# Substitutions in a nanobody against a virulence factor domain-containing protein

The target, a virulence factor domain-containing protein: MAEVTVVFWRDIPAQVIVGKGRRGAKVQLTERFEQAIDRCAMKIGAKDADAYLAEWRKAPPYEAEGEQEDVARREAARLEAEYDTERLKALIASDGWAKA

The starting nanobody: QVQLVESGGALVQPGGSLRLSCAASGFTVSEKNTRWYRQAPGKEREWVAAIYGKDGGTTYEDSVKGRFTISRDDARNTVYLQMNSLKPEDTAVYYCAAIDLDPDDDDGDFEPTIHWGQGTQVTVSS

This is the structural model for those sequences.
């Protein structure tokens, strides 16, 4: 079992970490995610560096079967598919938050 | 270790143009997002423009859109900010920045950080 952590800005994902510390496997999502984050930050007026940084968070970790690098790639691919263009547009429209 | 060195700041007249440079080391500008911030007297450091990863997408703060252009030279590992139609309100120290999302340690705190350059002064005055 490998421990998976997804890094978000508000509810927009950006990075997958599997394992702990500097020796864990990490996969950065494609640049469209950080572009969405920045467009959202501009929309809501979070231009100040501290305000921007404060919205980064780690989601609660979960376990997945497999080796660290394989799990990282698989979970990143799942997030790429789950957060399509329409979902990212919806997140920006809701100020970075997923609606209930 | 990440280092960012800004240059090109100057005194210019309103309506003038200036190009800032940010020489990066410790990372590759085509693989990480690089940003320009500015700090006007008495204000916080505020985001101005960003250039993204391999594909080079860009985003601008509204007050500079159409006047400023962020770009990069991958061979020189350098990011640029071309500033046109400069106004007195553009007077600030301009900072190049890269965000570090990998602050994980076993102590459990998540503290993303920004790597800042030392800044370059731009003054727009008659």
């Amino acid at each position: 079992m490998a421990e998976v952590t997804v890094v978000f800005w508000r509810d927009i994902p950006a990075q997958v970490i599997v394992g702990k510390g500097r020796r864990g496997a990490k996969v950065q999502l494609t640049e469209r995610f950080e572009q969405a984050i920045d467009r959202c930050a501009m929309k809501i007026g979070a231009k100040d560096a501290d305000a921007y940084l404060a919205e980064w968070r780690k989601a609660p970790p979960y376990e997945a079967e497999g080796e660290q690098e394989d799990v990282a790639r698989r979970e990143a691919a799942r997030l790429e598919a789950e957060y399509d263009t329409e979902r990212l547009k919806a997140l920006i429209a809701s100020d970075g938050w997923a609606k209930a | 270790q990440v280092q960012l060195v800004e240059s090109g700041g100057a005194l210019v007249q309103p309506g003038g143009s200036l190009r800032l440079s940010c020489a990066a080391s410790g990372f590759t500008v085509s693989e990480k997002n690089t940003r320009w911030y500015r700090q006007a007297p008495g204000k916080e450091r505020e985001w101005v423009a960003a250039i993204y990863g391999k594909d080079g997408g860009t985003t601008y703060e509204d007050s500079v859109k159409g006047r400023f252009t962020i770009s990069r030279d991958d061979a020189r590992n350098t990011v640029y900010l071309q500033m046109n139609s400069l106004k007195p309100e553009d007077t600030a120290v301009y900072y190049c920045a890269a965000i570090d999302l990998d602050p994980d340690d076993d102590d459990g705190d998540f503290e993303p950080t920004i790597h800042w350059g030392q800044g370059t002064q731009v003054t727009v005055s008659s």

The site spans helices and strands. The target's helices present acidic E31, E34 and D38, polar Q35, and a largely nonpolar patch of M42, A49, Y52 and L53. Its strands contribute V7, Q15, K26 and W56 through K58. The binder meets the acidic residues with CDR1 and CDR2, the region around target A49 mostly with its framework, and the strands with CDR3.

Numbering is sequential along each chain, and each has its own Y52. Substitutions are always in the binder, and each variant is compared with its parent, the best design so far. All structures and changes in binding are computed predictions, not measurements.

1. What happens with T59A and D102N? Predicted binding is about the same, and the starting design remains the parent. In CDR3, N102 trades a salt bridge with target K26 for packing against it and a hydrogen bond to target Q15, perhaps an even exchange. Position 59 in CDR2 makes no lasting contact before or after.

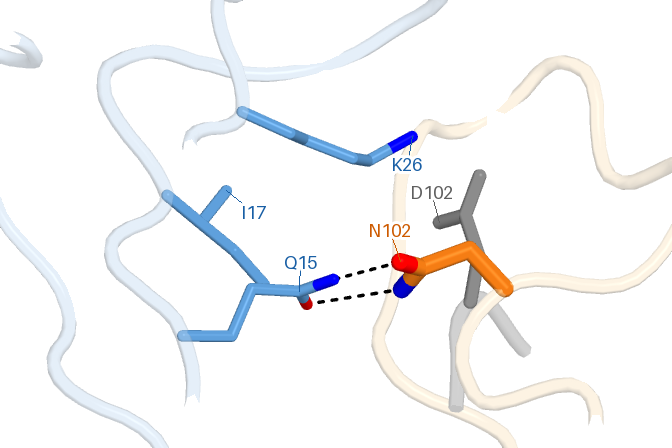
D102N near target Q15, I17 and K26, with the old side chain gray, the new one orange and target residues blue. These views use one predicted model apiece and draw its polar contacts as dashes; the description keeps to bonds found in a majority of the models.

2. What if D102N comes with D55H and I99L? The result is a predicted gain, and this variant becomes the parent. In CDR2, H55 keeps the backbone hydrogen bond and packing with target E31 while removing a negative charge beside it. In CDR3, L99 reaches target W56 as well as target Y52, and N102 again bonds to target Q15. Binder T58 and T59 gain hydrogen bonds to target Q35. Less repulsion and fuller packing may both contribute.

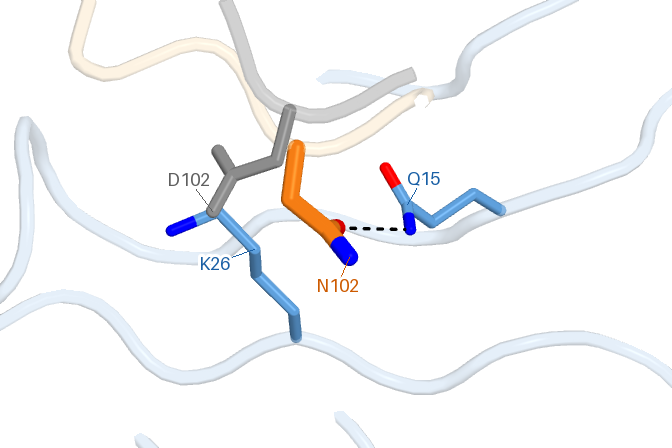
D102N beside target Q15 and K26.

3. How does CDR3 take L101T and F110M? The pair is predicted to impair binding and is dropped. Binder F110 lies against target V7, W56, R57 and K58, whereas methionine only grazes K58. Binder T101 still meets target W56 and bonds to target Q15, but binder T58, T59 and N102 lose hydrogen bonds. Losing the ring's broad packing is a plausible cause, though it is not isolated.

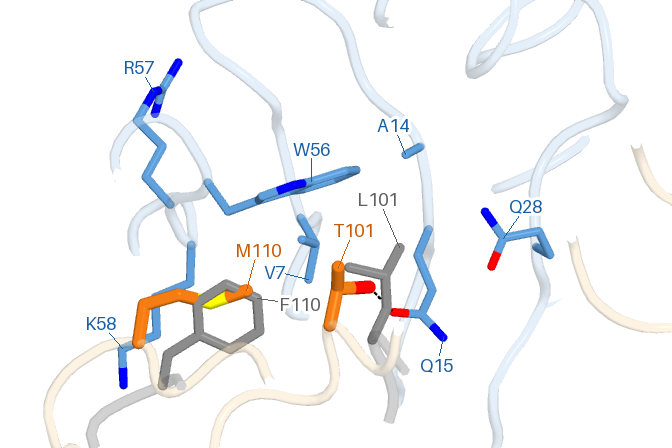
F110M and L101T with target V7, Q15, W56, R57 and K58.

4. Do H55R and D105E make a difference? Little change is computed, so the parent stays. Binder R55 makes the same backbone hydrogen bond and packing with target E31 as histidine, with no salt bridge despite its charge. In CDR3, either acid at 105 only brushes the target near G21.

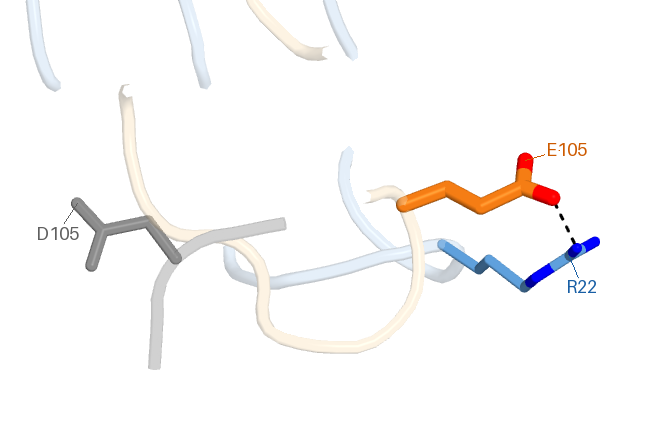
D105E near target R22, with the old binder laid onto the new pose.

5. What comes of G56T, N102P and G108L? They are expected to reduce affinity and are not kept. Proline has no donor to offer, and position 102 loses both target Q15 and K26. Binder T56 and L108 lose the glycines' faint contacts, and binder T59 loses its bond to target Q35. New links from binder D104 to target G21 and K58 apparently do not compensate.

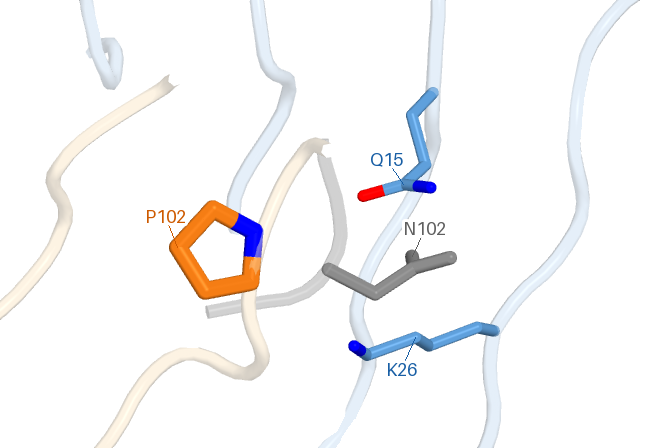
N102P beside target Q15 and K26.

6. How do R35Y, A50N and N102E fare? They bring a large predicted loss, and the parent stands. In CDR1, R35 forms salt bridges with target E34 and D38 and a hydrogen bond to target Y52, while neutral tyrosine scarcely reaches the surface. In CDR2, N50 adds a hydrogen bond to target D38, but binder E102 holds no stable contact. The missing charge pairs are the likeliest explanation.

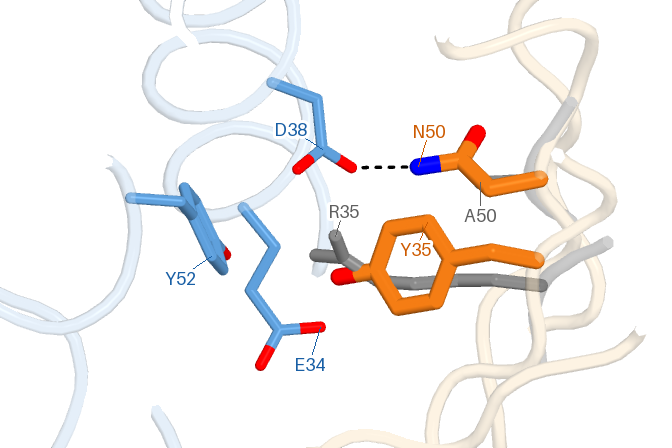
R35Y and A50N facing target E34, D38 and Y52.

7. What about L101H, D106S and F110W, all in CDR3? This variant underperforms in silico and is set aside. Binder H101 keeps target W56 and adds a hydrogen bond to target E34, while binder S106 stays peripheral. The larger ring at 110 retains target V7, W56 and K58 but loses R57, and binder T59 releases target Q35. The fit may be poorer, but no single substitution can be blamed.

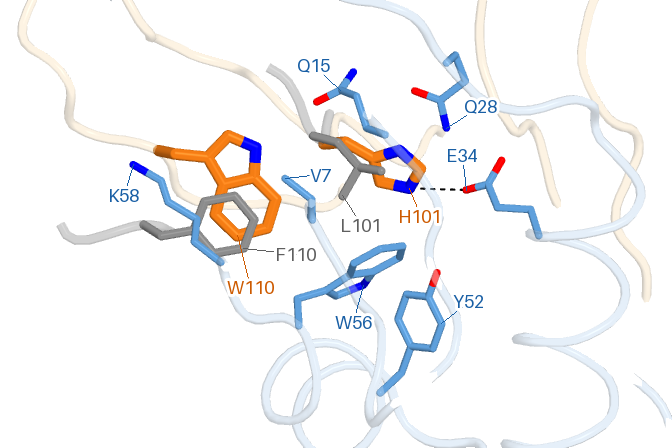
F110W and L101H among target V7, E34, W56 and K58.

8. What do T59E and D104E change? Expected affinity stays roughly level, and neither is carried forward. Binder E59 keeps the hydrogen bond to target Q35 and adds a salt bridge with target R39. Meanwhile, position 104 in CDR3 loses its salt bridge with target R22, and binder T58 loses its backbone bond. These changes may cancel.

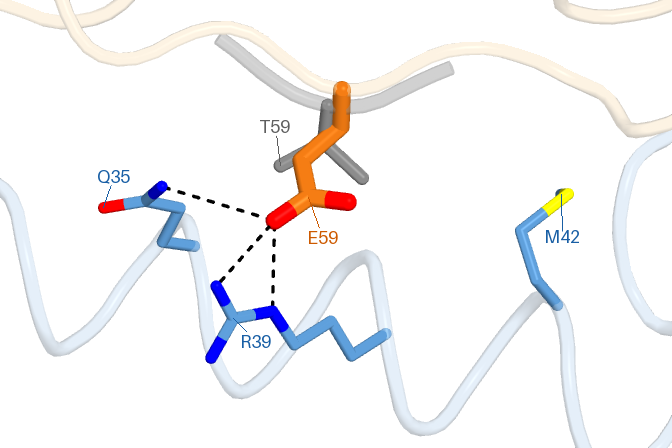
T59E with target Q35, R39 and M42.

9. What follows from R35E, K54N and I114R? The combination is computed to be strongly unfavorable and is discarded. No reliable pose emerges, so only the old contacts can guide us. Glutamate at 35 would probably repel target E34 and D38, the arginine's former partners. Arginine at 114 in CDR3 puts a charge where isoleucine meets target L53, and N54 replaces a CDR2 residue that makes a backbone bond with target E31.

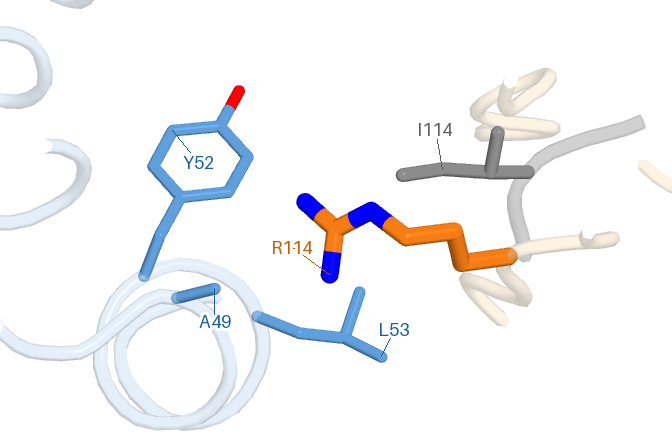
I114R with target A49, Y52 and L53.

10. How does the interface respond to N102Y and D105E? The prediction hardly moves, and the parent is retained. Binder Y102 preserves the hydrogen bond to target Q15 and spreads over target Q15, I17 and K26. Binder E105 gains a backbone bond with target R22. Binder T58 and T59 lose their bonds to target Q35, possibly offsetting these additions.

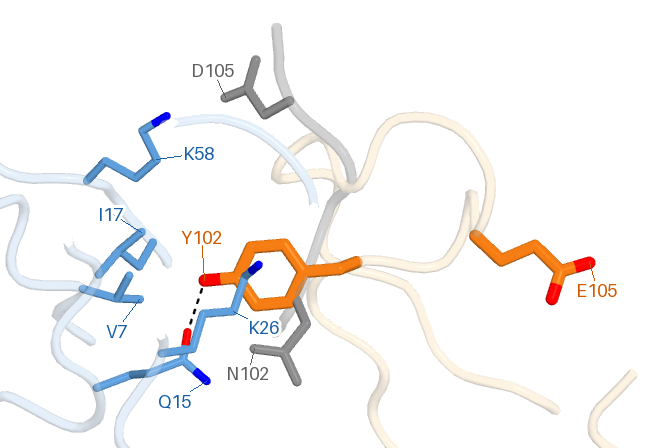
N102Y and D105E near target Q15, I17, K26 and K58.

11. What happens when N33S accompanies H55R? The pair is expected to enhance affinity, and both enter the parent. In CDR1, the smaller serine keeps the hydrogen bond to target E34 but no longer presses against it. Binder R55 repeats histidine's contacts with target E31. Since H55R appears in the neutral variant 4, N33S may matter more, but it is not tested alone, and the contacts do not explain the gain.

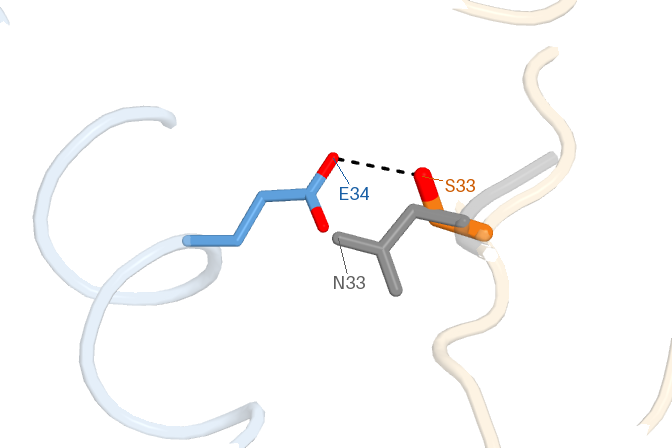
N33S beside target E34.

12. What is the effect of Y52F and D106S? A predicted loss follows, leaving the parent in place. In CDR2, F52 still lies across target E31, E34, Q35 and D38, but without a hydroxyl it cannot hydrogen-bond to D38. Binder R35 also loses its salt bridge with target E34, and binder R45 its backbone bond with target A49. Position 106 gives up only a glancing contact, so the hydroxyl seems the likelier cause.

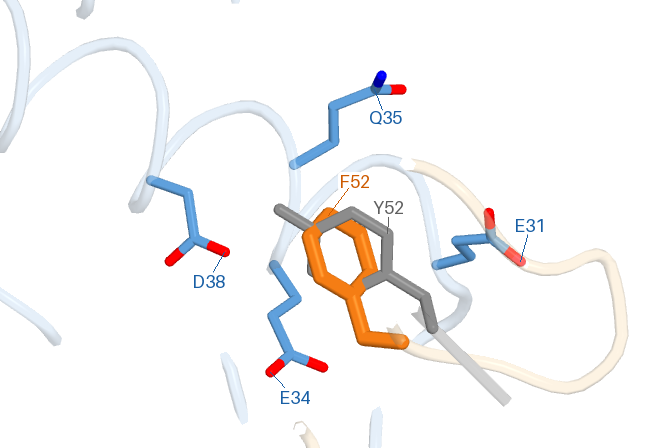
Y52F against target E31, E34, Q35 and D38.

13. What does T59V do alone? It is computed to be unfavorable and is not adopted. Valine resembles threonine in shape and rests against target Q35 and R39, but cannot hydrogen-bond to Q35. The bonds from binder T58 to target Q35 and binder N102 to target Q15 also disappear. Position 59 seems to prefer a polar group once it engages the target: glutamate is tolerated in variant 8, while the tolerated alanine of variant 1 replaces a threonine not yet in contact.

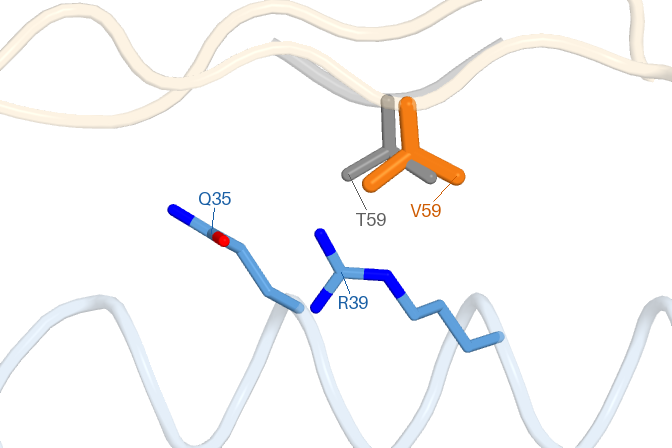
T59V beside target Q35 and R39.

14. And I114L alone? It is predicted to improve binding and joins the parent. Isoleucine here contacts only target L53, whereas leucine touches both A49 and L53. Binder R35 also gains packing on target Y52, and binder L101 on target V7. The two side chains are isomers, so the benefit probably comes from shape, with leucine branching one carbon farther from the backbone.

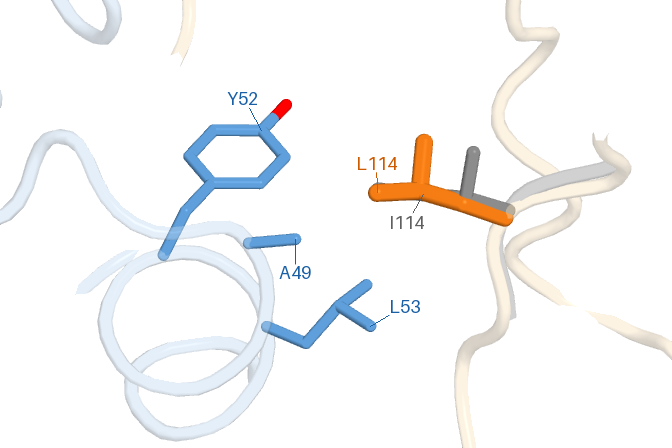
I114L with target A49, Y52 and L53.

15. Where do N102E, F110W and L114F lead? The variant underperforms its parent in silico and is dropped. Binder E102 exchanges the hydrogen bond to target Q15 for a salt bridge with target K26. Binder W110 keeps phenylalanine's partners and binder F114 adds target Y52, but binder R35, W47 and L101 each lose some packing. The larger rings may displace their neighbors, though the cause is unresolved.

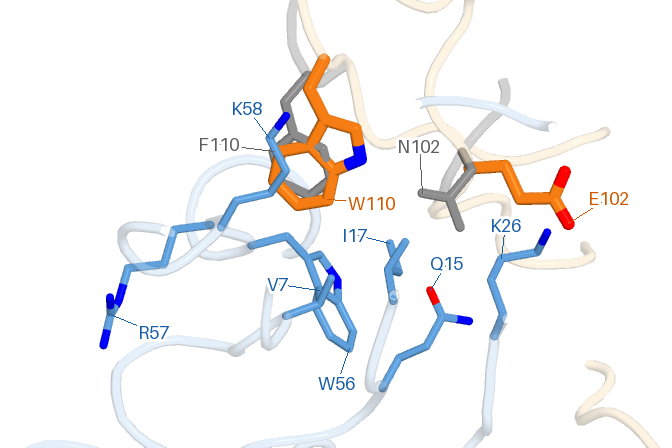
F110W and N102E among target V7, Q15, K26, W56 and K58.

16. What if T59V is paired with P112W? Together they are expected to reduce affinity, so the parent stays. In CDR3, tryptophan extends proline's contact with target W56 to target V7 and R57. Binder V59 again lacks the bond to target Q35, and binder G56 and T58 lose backbone bonds. Because T59V is unfavorable alone, the effect of P112W remains unclear.

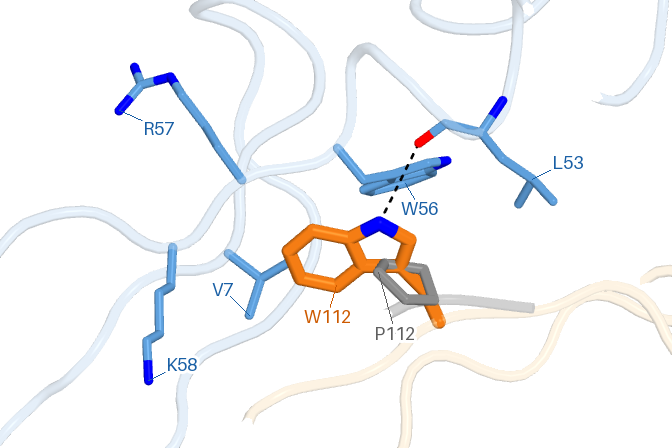
P112W near target V7, W56 and R57.

17. How does CDR2 take A50L and Y52N? The predicted loss is large, and neither is kept. Binder L50 now contacts target D38, but the short N52 only skims target E31 and E34, giving up tyrosine's broad packing and its hydrogen bond to target D38. Framework residues E44, R45 and W47 lose contacts too. A polar group without the ring's reach appears insufficient, although leucine may also crowd the site.

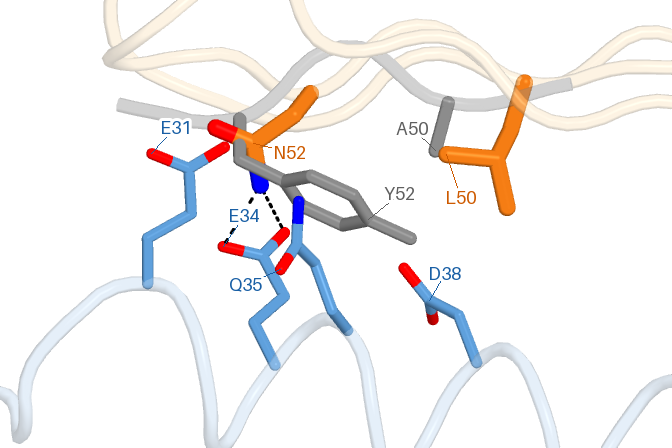
Y52N and A50L facing target E31, E34, Q35 and D38.

18. What results from Y52R and L114W? They are predicted to impair binding severely and are rejected. Binder R52 forms a salt bridge with target D38 but leaves target E31, while binder W114 adds target Y52 and a bond to the backbone of target A49. Yet binder R35 loses its bridge to target E34, and framework E44 and R45 lose contacts. The new side chains may gain their partners at the expense of the wider fit.

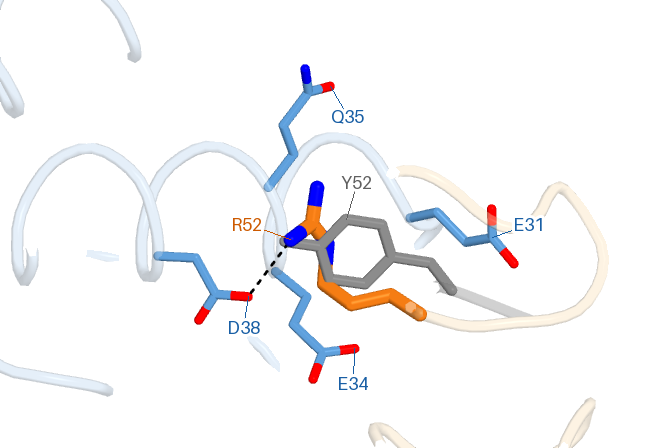
Y52R against target E31, E34, Q35 and D38.

19. What do R35W, T59H and L99W bring? They are computed to be highly unfavorable, and the parent is unchanged. The pose shifts: binder W35 and H59 settle on target M42, abandoning the salt bridges with target E34 and D38 and the bond to target Q35. Position 99 moves from target W56 to target A49, Y52 and L53. Added bulk and the missing positive charge plausibly push the binder out of register.

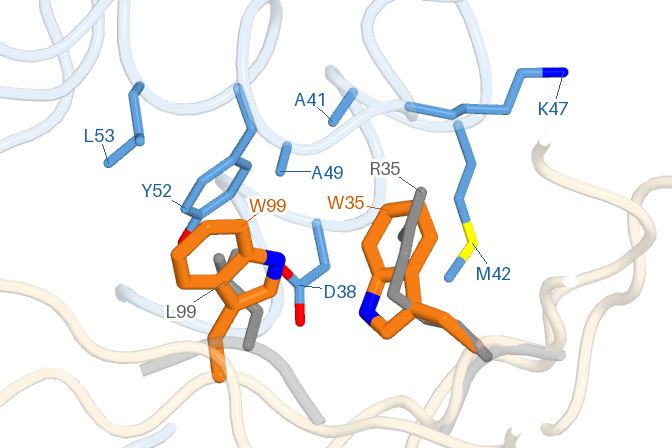
R35W and L99W near target D38, M42, A49, Y52 and L53, with the old binder laid onto the new pose.

The best design overall is variant 14, which carries N33S, D55R, I99L, D102N and I114L and far outperforms the starting nanobody in silico, with a confidently predicted interface.

Its sequence: QVQLVESGGALVQPGGSLRLSCAASGFTVSEKSTRWYRQAPGKEREWVAAIYGKRGGTTYEDSVKGRFTISRDDARNTVYLQMNSLKPEDTAVYYCAALDLNPDDDDGDFEPTLHWGQGTQVTVSS

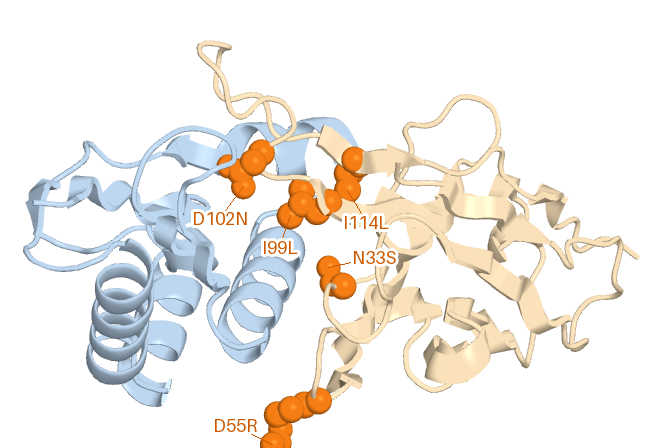
The final complex, with the target pale blue, the binder pale orange and side chains that differ from the start as orange spheres.

What, then, does this target want? At its acidic helix, the predictions favor arginine at binder position 35, pairing with target E34 and D38, and tyrosine at 52, supplying both a ring and a hydroxyl. Every variant that replaces either does worse, though always alongside other substitutions. Nearby, they favor a small polar residue at 33, a neutral or positive one at 55, and a hydrogen-bonding side chain at 59.

In CDR3, the predictions favor leucine at 114 against target A49 and L53, and binder L99, L101, F110 and P112 around target W56. Asparagine or tyrosine at 102 can bond to target Q15. The framework completes the interface, with binder Y37 and W116 against target A49, and backbone bonds from binder R45 and W47 to target A49 and K47.

The predictions argue against placing acids beside the acidic helix, removing the hydrogen-bonding groups at binder positions 52 and 59, and adding bulkier aromatics at 99, 110, 112 or 114. An extra contact appears to be worth little when it unsettles those already in place.